The starting design is a nanobody (VHH) that sits against the β-strands and neighbouring loops of its target, large ribosomal subunit protein uL14c.

Target sequence: MIQPQTHLNVADNSGARELMCIRIIGASNRRYAHIGDVIVAVIKEAVPNMPLERSEVVRAVIVRTCKELKRDNGMIIRYDDNAAVVIDQEGNPKGTRIFGAIARELRQLNFTKIVSLAPEVL

Starting nanobody: QLQLVESGGGLVQAGGSMRLSCAASGTYDIALMGWHRQAPGKQRELVAKIVFDYIIYDDSVKGRFTISRDNTKNTVYLQMNSLKVEDTAVYYCAAEILEDIERYYWGQGTQVTVSS

The predicted pose of the binder on its target:
Amino acid sequence: MIQPQTHLNVADNSGARELMCIRIIGASNRRYAHIGDVIVAVIKEAVPNMPLERSEVVRAVIVRTCKELKRDNGMIIRYDDNAAVVIDQEGNPKGTRIFGAIARELRQLNFTKIVSLAPEVL
Amino acid sequence: QLQLVESGGGLVQAGGSMRLSCAASGTYDIALMGWHRQAPGKQRELVAKIVFDYIIYDDSVKGRFTISRDNTKNTVYLQMNSLKVEDTAVYYCAAEILEDIERYYWGQGTQVTVSS
């Protein structure tokens, strides 16, 4: 489950490699982030010599989670990691490439730019 | 519009202590409050910040400085102990609001001078 202090892989080439969740953005007092939720996170690891640096704060959207998802057709899906894509204020990815699979639910949640950059949408 | 008001600066002897305060005005959801400093001829650098309840310190002040926040007053504090001459700088309060994470709002700064 993704909650404050959960570490996440970065699934893009923004320059961040690892994030730690600080807060889940949104309505209600939810304690866990799901696919498509936006979080405030701190960069725990970054690629050297790129604009994003360790300890900087970013917005990110959850694109994979280890928690099982049950879909309407009865299919259960689970990803290999917890991963996020770094985004700007408008929800657009800061990087130009997405690594690995991302959840198809992101399309219905209007993350169409992210979906268009992903090599695999499951 | 977010406004930040610093207080608490001044002159202190090396080895001494000082506490800075910064109050944020308005009804904004403040995601981050913190302190940066700028010595003459140098770039502004991070000292410490609080992101909601997560605290980050620059390595040069870790163990000597303590940042804290009073959410009921939207006020951030910096307790500075074991001060060194190298800590002499203008200290700026910084904040980010939740709606605009990438935009820092800055105070006017307060001078901290550490004499030997």
């Amino acid at each position: 489950m993704i909650q404050p202090q959960t570490h996440l892989n970065v699934a893009d080439n923004s320059g961040a490699r690892e994030l730690m969740c600080i807060r889940i953005i949104g309505a209600s007092n939810r304690r866990y982030a799901h696919i498509g939720d936006v979080i405030v996170a701190v960069i725990k690891e970054a690629v050297p010599n790129m604009p994003l640096e360790r300890s900087e704060v970013v917005r990110a959207v959850i694109v994979r989670t280890c928690k099982e998802l049950k879909r309407d057709n009865g299919m259960i899906i689970r990803y290999d990691d917890n991963a996020a894509v770094v985004i700007d204020q408008e929800g657009n990815p800061k990087g130009t490439r997405i690594f690995g699979a991302i959840a198809r639910e992101l399309r219905q949640l209007n993350f169409t730019k992210i979906v268009s950059l992903a090599p695999e949408v499951l | 519009q977010l406004q930040l008001v610093e207080s608490g600066g001044g002159l202190v002897q090396a080895g001494g202590s000082m506490r800075l305060s910064c109050a944020a005005s308005g009804t904004y959801d403040i995601a981050l409050m913190g302190w940066h400093r700028q010595a003459p001829g140098k770039q502004r650098e991070l000292v410490a910040k609080i992101v909601f309840d997560y605290i980050i310190y620059d390595d040069s002040v870790k163990g000597r400085f303590t940042i804290s926040r009073d959410n009921t007053k939207n006020t951030v504090y910096l307790q500075m102990n074991s001060l060194k001459v190298e800590d002499t700088a203008v200290y700026y309060c910084a904040a980010e609001i939740l709606e605009d994470i990438e935009r820092y709002y800055w105070g006017q700064g307060t001078q901290v001078t550490v004499s030997s």

The binder's CDR2 lays V51, F52 and Y54 over a mostly hydrophobic patch around target I22. Binder Y54 also hydrogen bonds to target K44, and binder K49 to the backbone of target S55. In CDR3, the L98 backbone hydrogen bonds to target R59, L98's neighbour I101 rests on target V57 and R59, and E102 forms a salt bridge with target K94. All structures here are models, and every statement about binding is a prediction computed from them, not a measurement.

## Variant 1: I101L

The CDR3 swap I101L is predicted to strengthen binding. Isoleucine touches target V57 and R59, while leucine keeps R59 and reaches V40 in place of V57. The two side chains are the same size, so the benefit probably comes from shape, with leucine branching farther from the backbone. This becomes the working design.

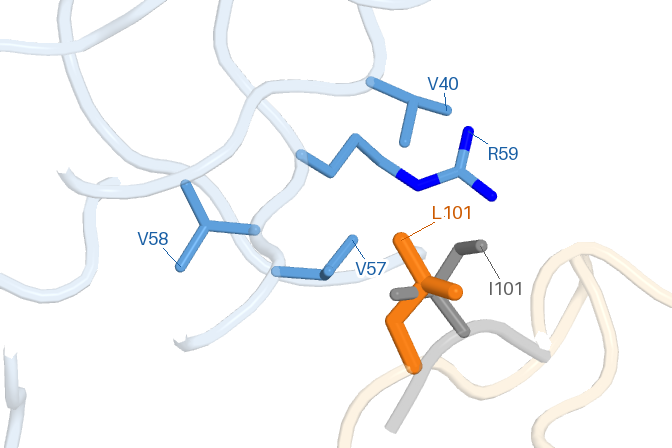
I101L near target V40, V57, V58 and R59, with the old side chain in gray, the new one in orange and target residues in blue. Each close-up shows one of several predicted models, with close polar atoms joined by dashes; the description keeps to bonds found in a majority of the models.

## Variant 2: Y54M and L101M

With Y54M in CDR2 and L101M in CDR3, predicted affinity decreases sharply. Methionine cannot reproduce tyrosine's ring against target M20, I22 and V42 or its hydroxyl bond to K44, and it lacks leucine's branch. The variant has no reliable modelled placement, and neither swap can be blamed alone. Both are dropped.

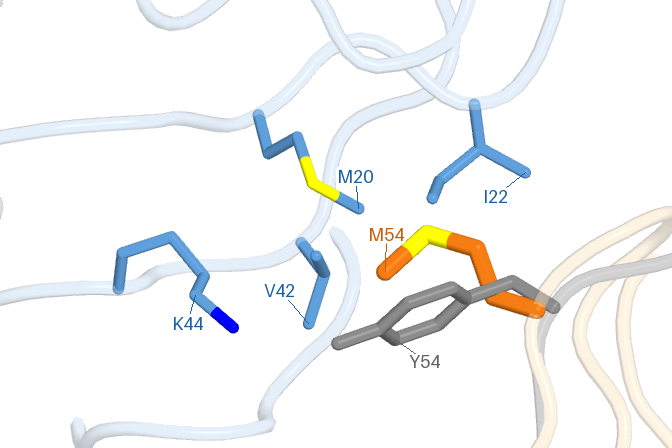
Y54M laid onto the earlier design's pose, beside target M20, I22, V42 and K44.

## Variant 3: F52Y

F52Y in CDR2 increases predicted affinity and joins the working design. Either ring lies against target I22, R23 and V40, and the added hydroxyl shows no hydrogen bond of its own. Elsewhere, binder K49 gains packing against target S55, binder V51 reaches target V42, and binder L101 shifts from target V40 to V57. A small resettling of the interface may explain the gain.

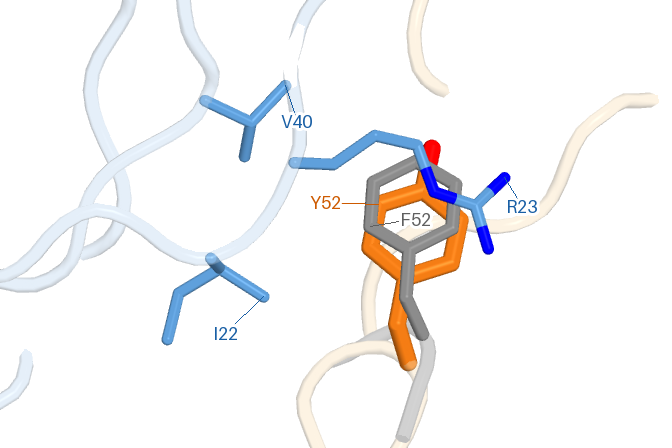
F52Y with target I22, R23 and V40.

## Variant 4: V51I and I55P

Together, the CDR2 swaps V51I and I55P are predicted to strengthen binding, and both are kept. Isoleucine brings one more carbon to the same target residues, I22, V42 and V57. Binder position 55 has no consistent target contact before or after, and binder E102 loses its packing against target K94 while keeping the salt bridge. Fuller packing at 51 or a loop stiffened by proline could be responsible.

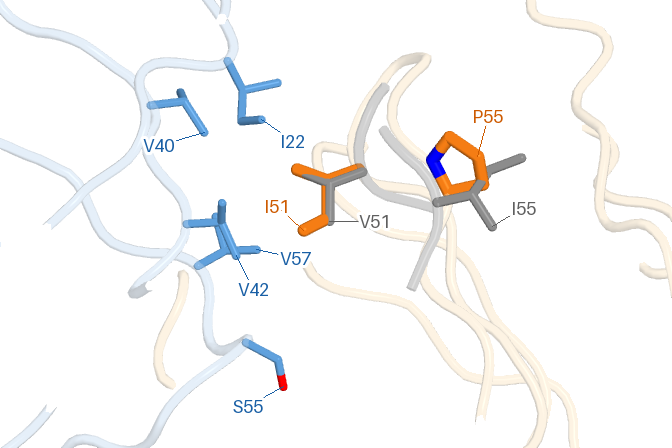
V51I and I55P with target I22, V40, V42, S55 and V57.

## Variant 5: Y52F and E102D

Pairing Y52F with E102D decreases predicted affinity. Phenylalanine still meets target I22, R23 and V40, and the shorter aspartate still forms the salt bridge with target K94. The contacts do not explain the decline, and the working design keeps Y52 and E102.

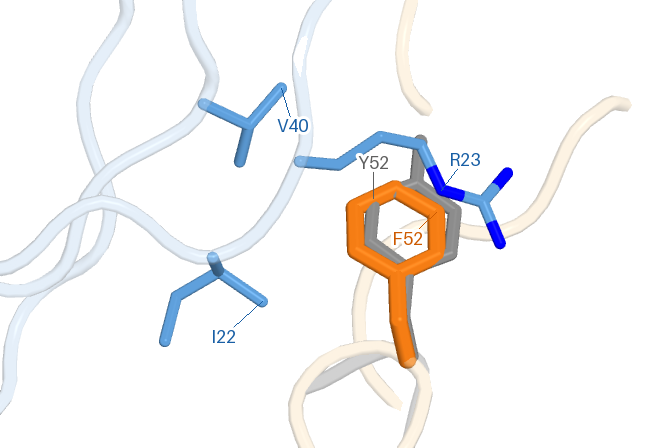
Y52F beside target I22, R23 and V40.

## Variant 6: D100Y and L101V

The CDR3 pair D100Y and L101V is predicted to weaken binding greatly and is set aside. Either residue at binder position 100 only grazes target Q89. Leucine at 101, by now against target V57 and V58, gives way to a valine with no lasting contact, perhaps because it is too short. The hydrogen bonds from binder K49 to target S55 and from the binder L98 backbone to target R59 also go. Either swap could contribute.

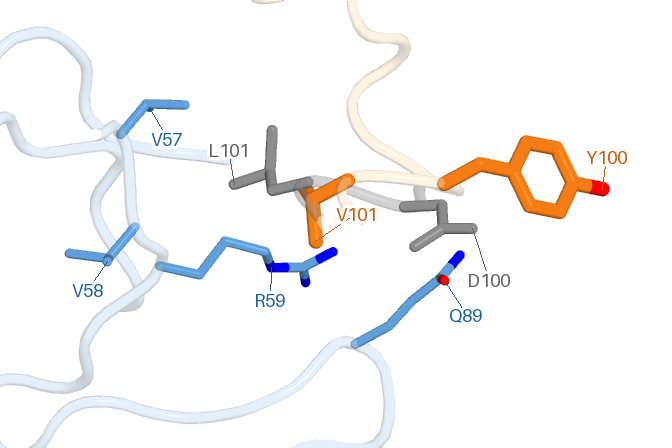
L101V and D100Y with target V57, V58, R59 and Q89.

## Variant 7: Y52W and Y54W

Predicted affinity decreases steeply with Y52W and Y54W, so both tyrosines stay. Binder W52 keeps target R23 and V40 but loses I22, while binder W54 keeps target M20 and I22 but loses the K44 hydrogen bond. Binder L101 gains target V40, but other CDR2 contacts with target S55 and V42 disappear. Two larger rings may keep the loop from seating properly.

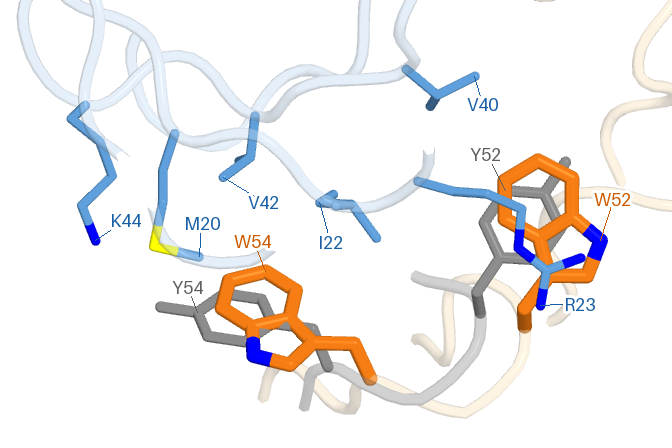
Y54W and Y52W with target M20, I22, R23, V40, V42 and K44.

## Variant 8: I51Y

I51Y is predicted to weaken binding substantially and is not kept. Isoleucine fits among target I22, V42 and V57, whereas the tyrosine variant cannot be placed with confidence. A long ring with a polar tip is probably too much for this hydrophobic spot.

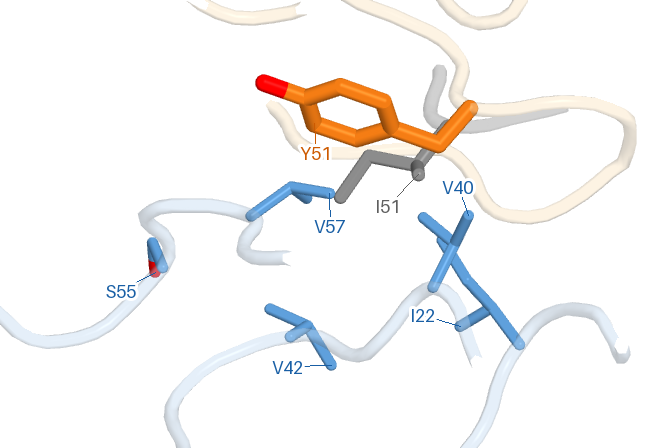
I51Y among target I22, V40, V42, S55 and V57.

## Variant 9: D29W

In CDR1, D29W brings a large decrease in predicted affinity. The working design's aspartate forms a salt bridge with target R23, which a neutral tryptophan cannot make. Lost charge pairing and added bulk are both plausible causes, though there is no dependable model of the new contacts. The binder keeps D29.

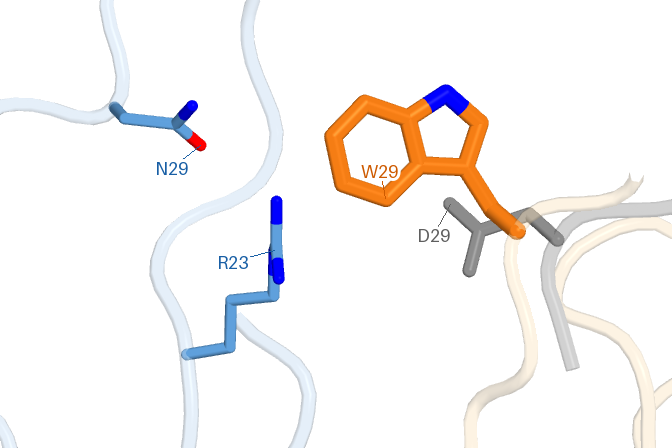
D29W beside target R23 and N29.

## Variant 10: Y54I

Y54I is predicted to weaken binding markedly, leaving the working design unchanged. Tyrosine covers target M20 and I22 and hydrogen bonds to K44. Isoleucine retains target I22 and picks up Q5, but gives up M20 and K44. Hydrophobicity alone seems insufficient where a ring and hydroxyl can serve both nonpolar and polar neighbours.

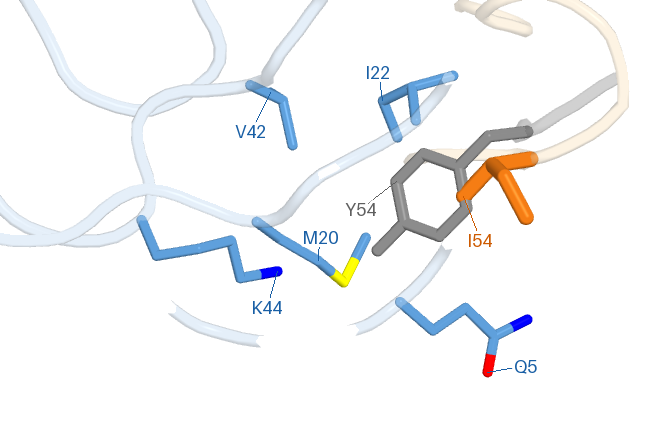
Y54I with target Q5, M20, I22, V42 and K44.

## Variant 11: Y52F

On its own, Y52F decreases predicted affinity sharply and is discarded. The ring still contacts target I22, R23 and V40, but binder K49 loses a hydrogen bond to target S55. As in variant 3, the hydroxyl may matter indirectly, through how CDR2 sits. The contacts leave unclear why the loss is milder when E102D accompanies this swap.

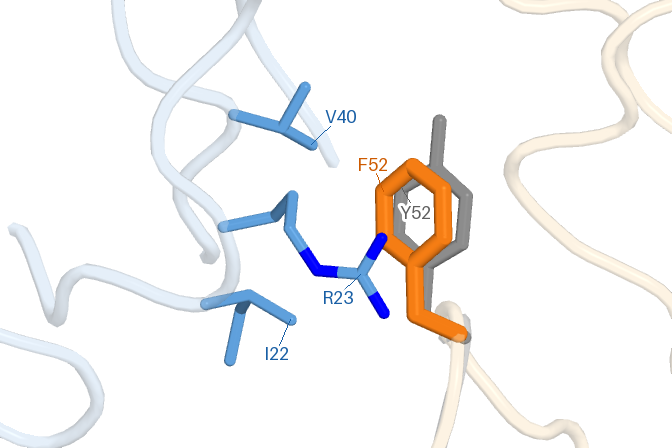
Y52F against target I22, R23 and V40.

## Variant 12: L101R

L101R is predicted to weaken binding by a wide margin, so leucine stays. It rests on target V57 and V58, and no convincing bound arrangement emerges with arginine. A long, positive side chain is likely a poor match for two valines with target R59 next door.

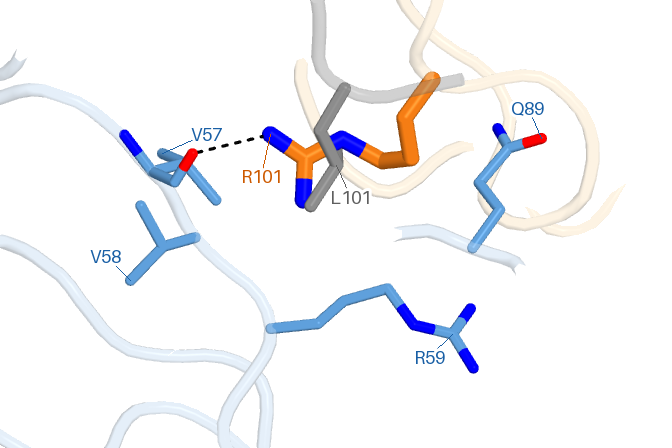
L101R with target V57, V58, R59 and Q89.

## Variant 13: Y52W

Y52W alone decreases predicted affinity, though less than the double tryptophan variant does. The larger ring keeps target I22, R23 and V40. Around it, binder L32 gains target V57, binder L101 trades target V58 for V40, and binder K49 loses a hydrogen bond to target S55. The ring seems to fit at some cost to its surroundings, and the working design retains tyrosine.

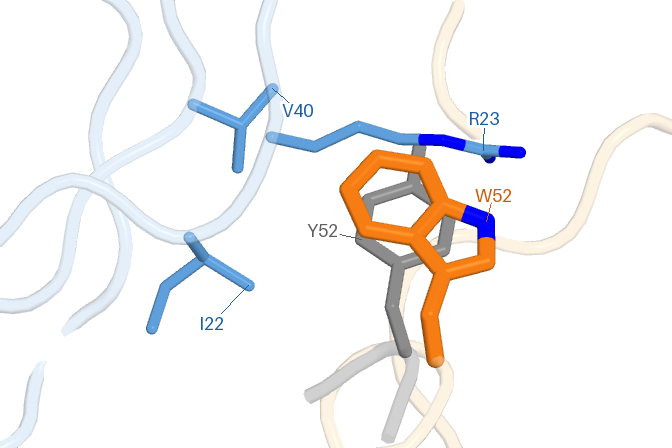
Y52W with target I22, R23 and V40.

## Variant 14: Y52Q and E102W

Combining Y52Q with E102W is predicted to weaken binding severely. The swaps remove both the ring that lies on target I22, R23 and V40 and the charge that pairs with target K94. The modelled placement is uncertain and the two effects cannot be separated. Neither swap is carried forward.

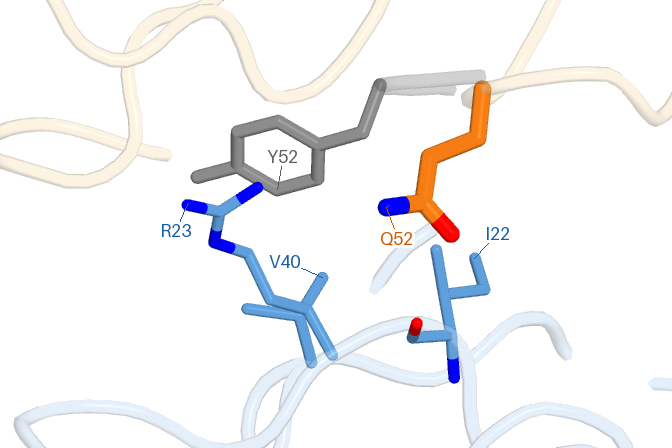
Y52Q beside target I22, R23 and V40.

## Variant 15: E96K

With E96K in CDR3, predicted affinity increases. Glutamate only brushes target V57, whereas lysine forms a salt bridge with target E56. Binder D100 also settles against target Q89. Reversing the charge plausibly turns an unfavourable approach between two acids into an attraction, and K96 enters the working design.

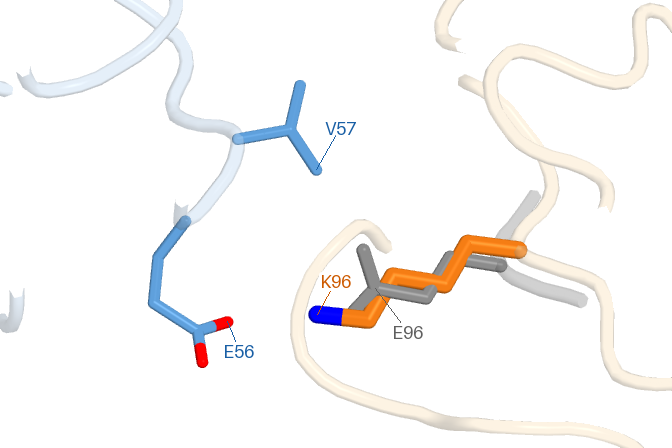
E96K with target E56 and V57.

## Variant 16: L98N

L98N in CDR3 is predicted to weaken binding and is dropped. Asparagine preserves the backbone hydrogen bond to target R59 and adds another bond to that residue, but loses leucine's contact with target I25. The new bond apparently does not repay the lost packing, perhaps because polar groups must give up water to pair.

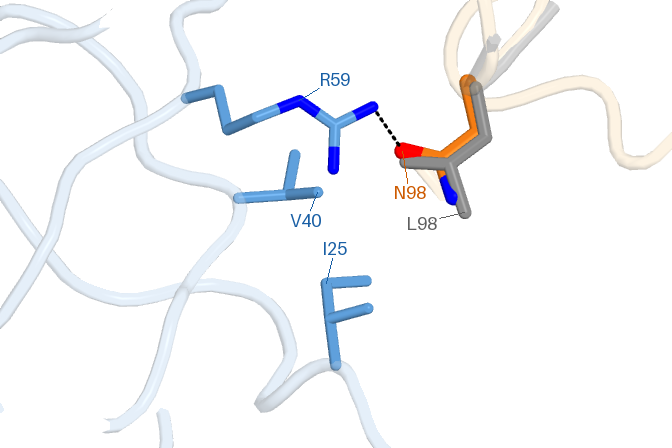
L98N with target I25, V40 and R59.

## Variant 17: I51W

I51W decreases predicted affinity greatly, so isoleucine remains. Tryptophan touches target I22 and V57 but no longer V42. Binder K49 loses both its packing against target S55 and its bond to that backbone, and binder D100 leaves target Q89. Taken with I51Y, this suggests that a large ring here pushes neighbouring contacts apart.

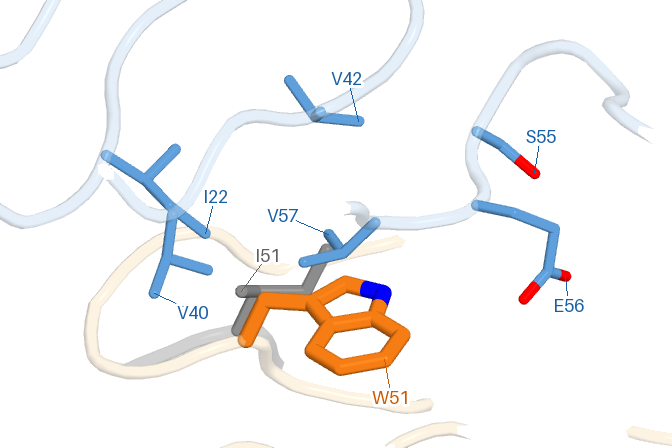
I51W among target I22, V40, V42, S55, E56 and V57.

## The resulting design and what the target wants

The best design overall is variant 15, which carries V51I, F52Y, I55P, E96K and I101L. Its predicted binding is much stronger than that of the start, and its interface is modelled with confidence.

Final nanobody: QLQLVESGGGLVQAGGSMRLSCAASGTYDIALMGWHRQAPGKQRELVAKIIYDYPIYDDSVKGRFTISRDNTKNTVYLQMNSLKVEDTAVYYCAAKILEDLERYYWGQGTQVTVSS

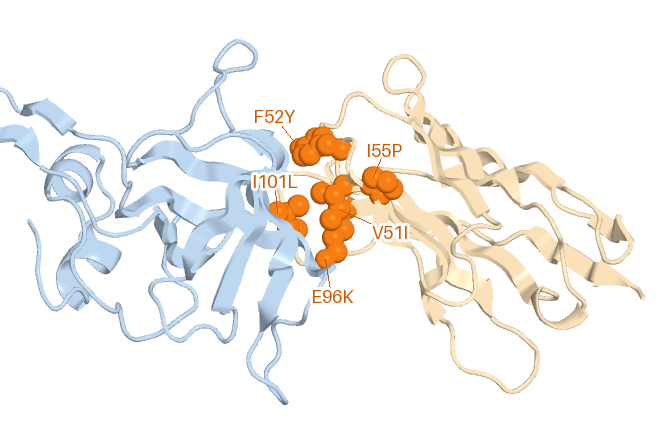
The whole final complex, with the target in pale blue, the binder in pale orange and side chains that differ from the start as orange spheres.

In CDR2, the predictions favor a closely fitted cluster over target I22. Binder position 51 suits a branched aliphatic residue, although isoleucine's benefit is seen only together with P55. Positions 52 and 54 favor tyrosine, one against target R23 and V40, the other across target M20 and V42 with a hydrogen bond to K44. Binder K49 and I56 hold the edge at target S55, where several variants with weaker predicted binding lose a hydrogen bond.

In CDR3, the predictions favor leucine at 98 against target I25 and leucine at 101 against target V57, V58 and R59. Complementary charges surround this core: binder K96 pairs with target E56, and binder E102 with target K94, though E102 is never changed alone. In CDR1, aspartate at 29 near target R23 is favored over tryptophan.

The changes to avoid, on these predictions, are large rings at binder position 51, replacing either interface tyrosine in CDR2, arginine at 101, and trading the hydrophobic contact at 98 for an extra hydrogen bond.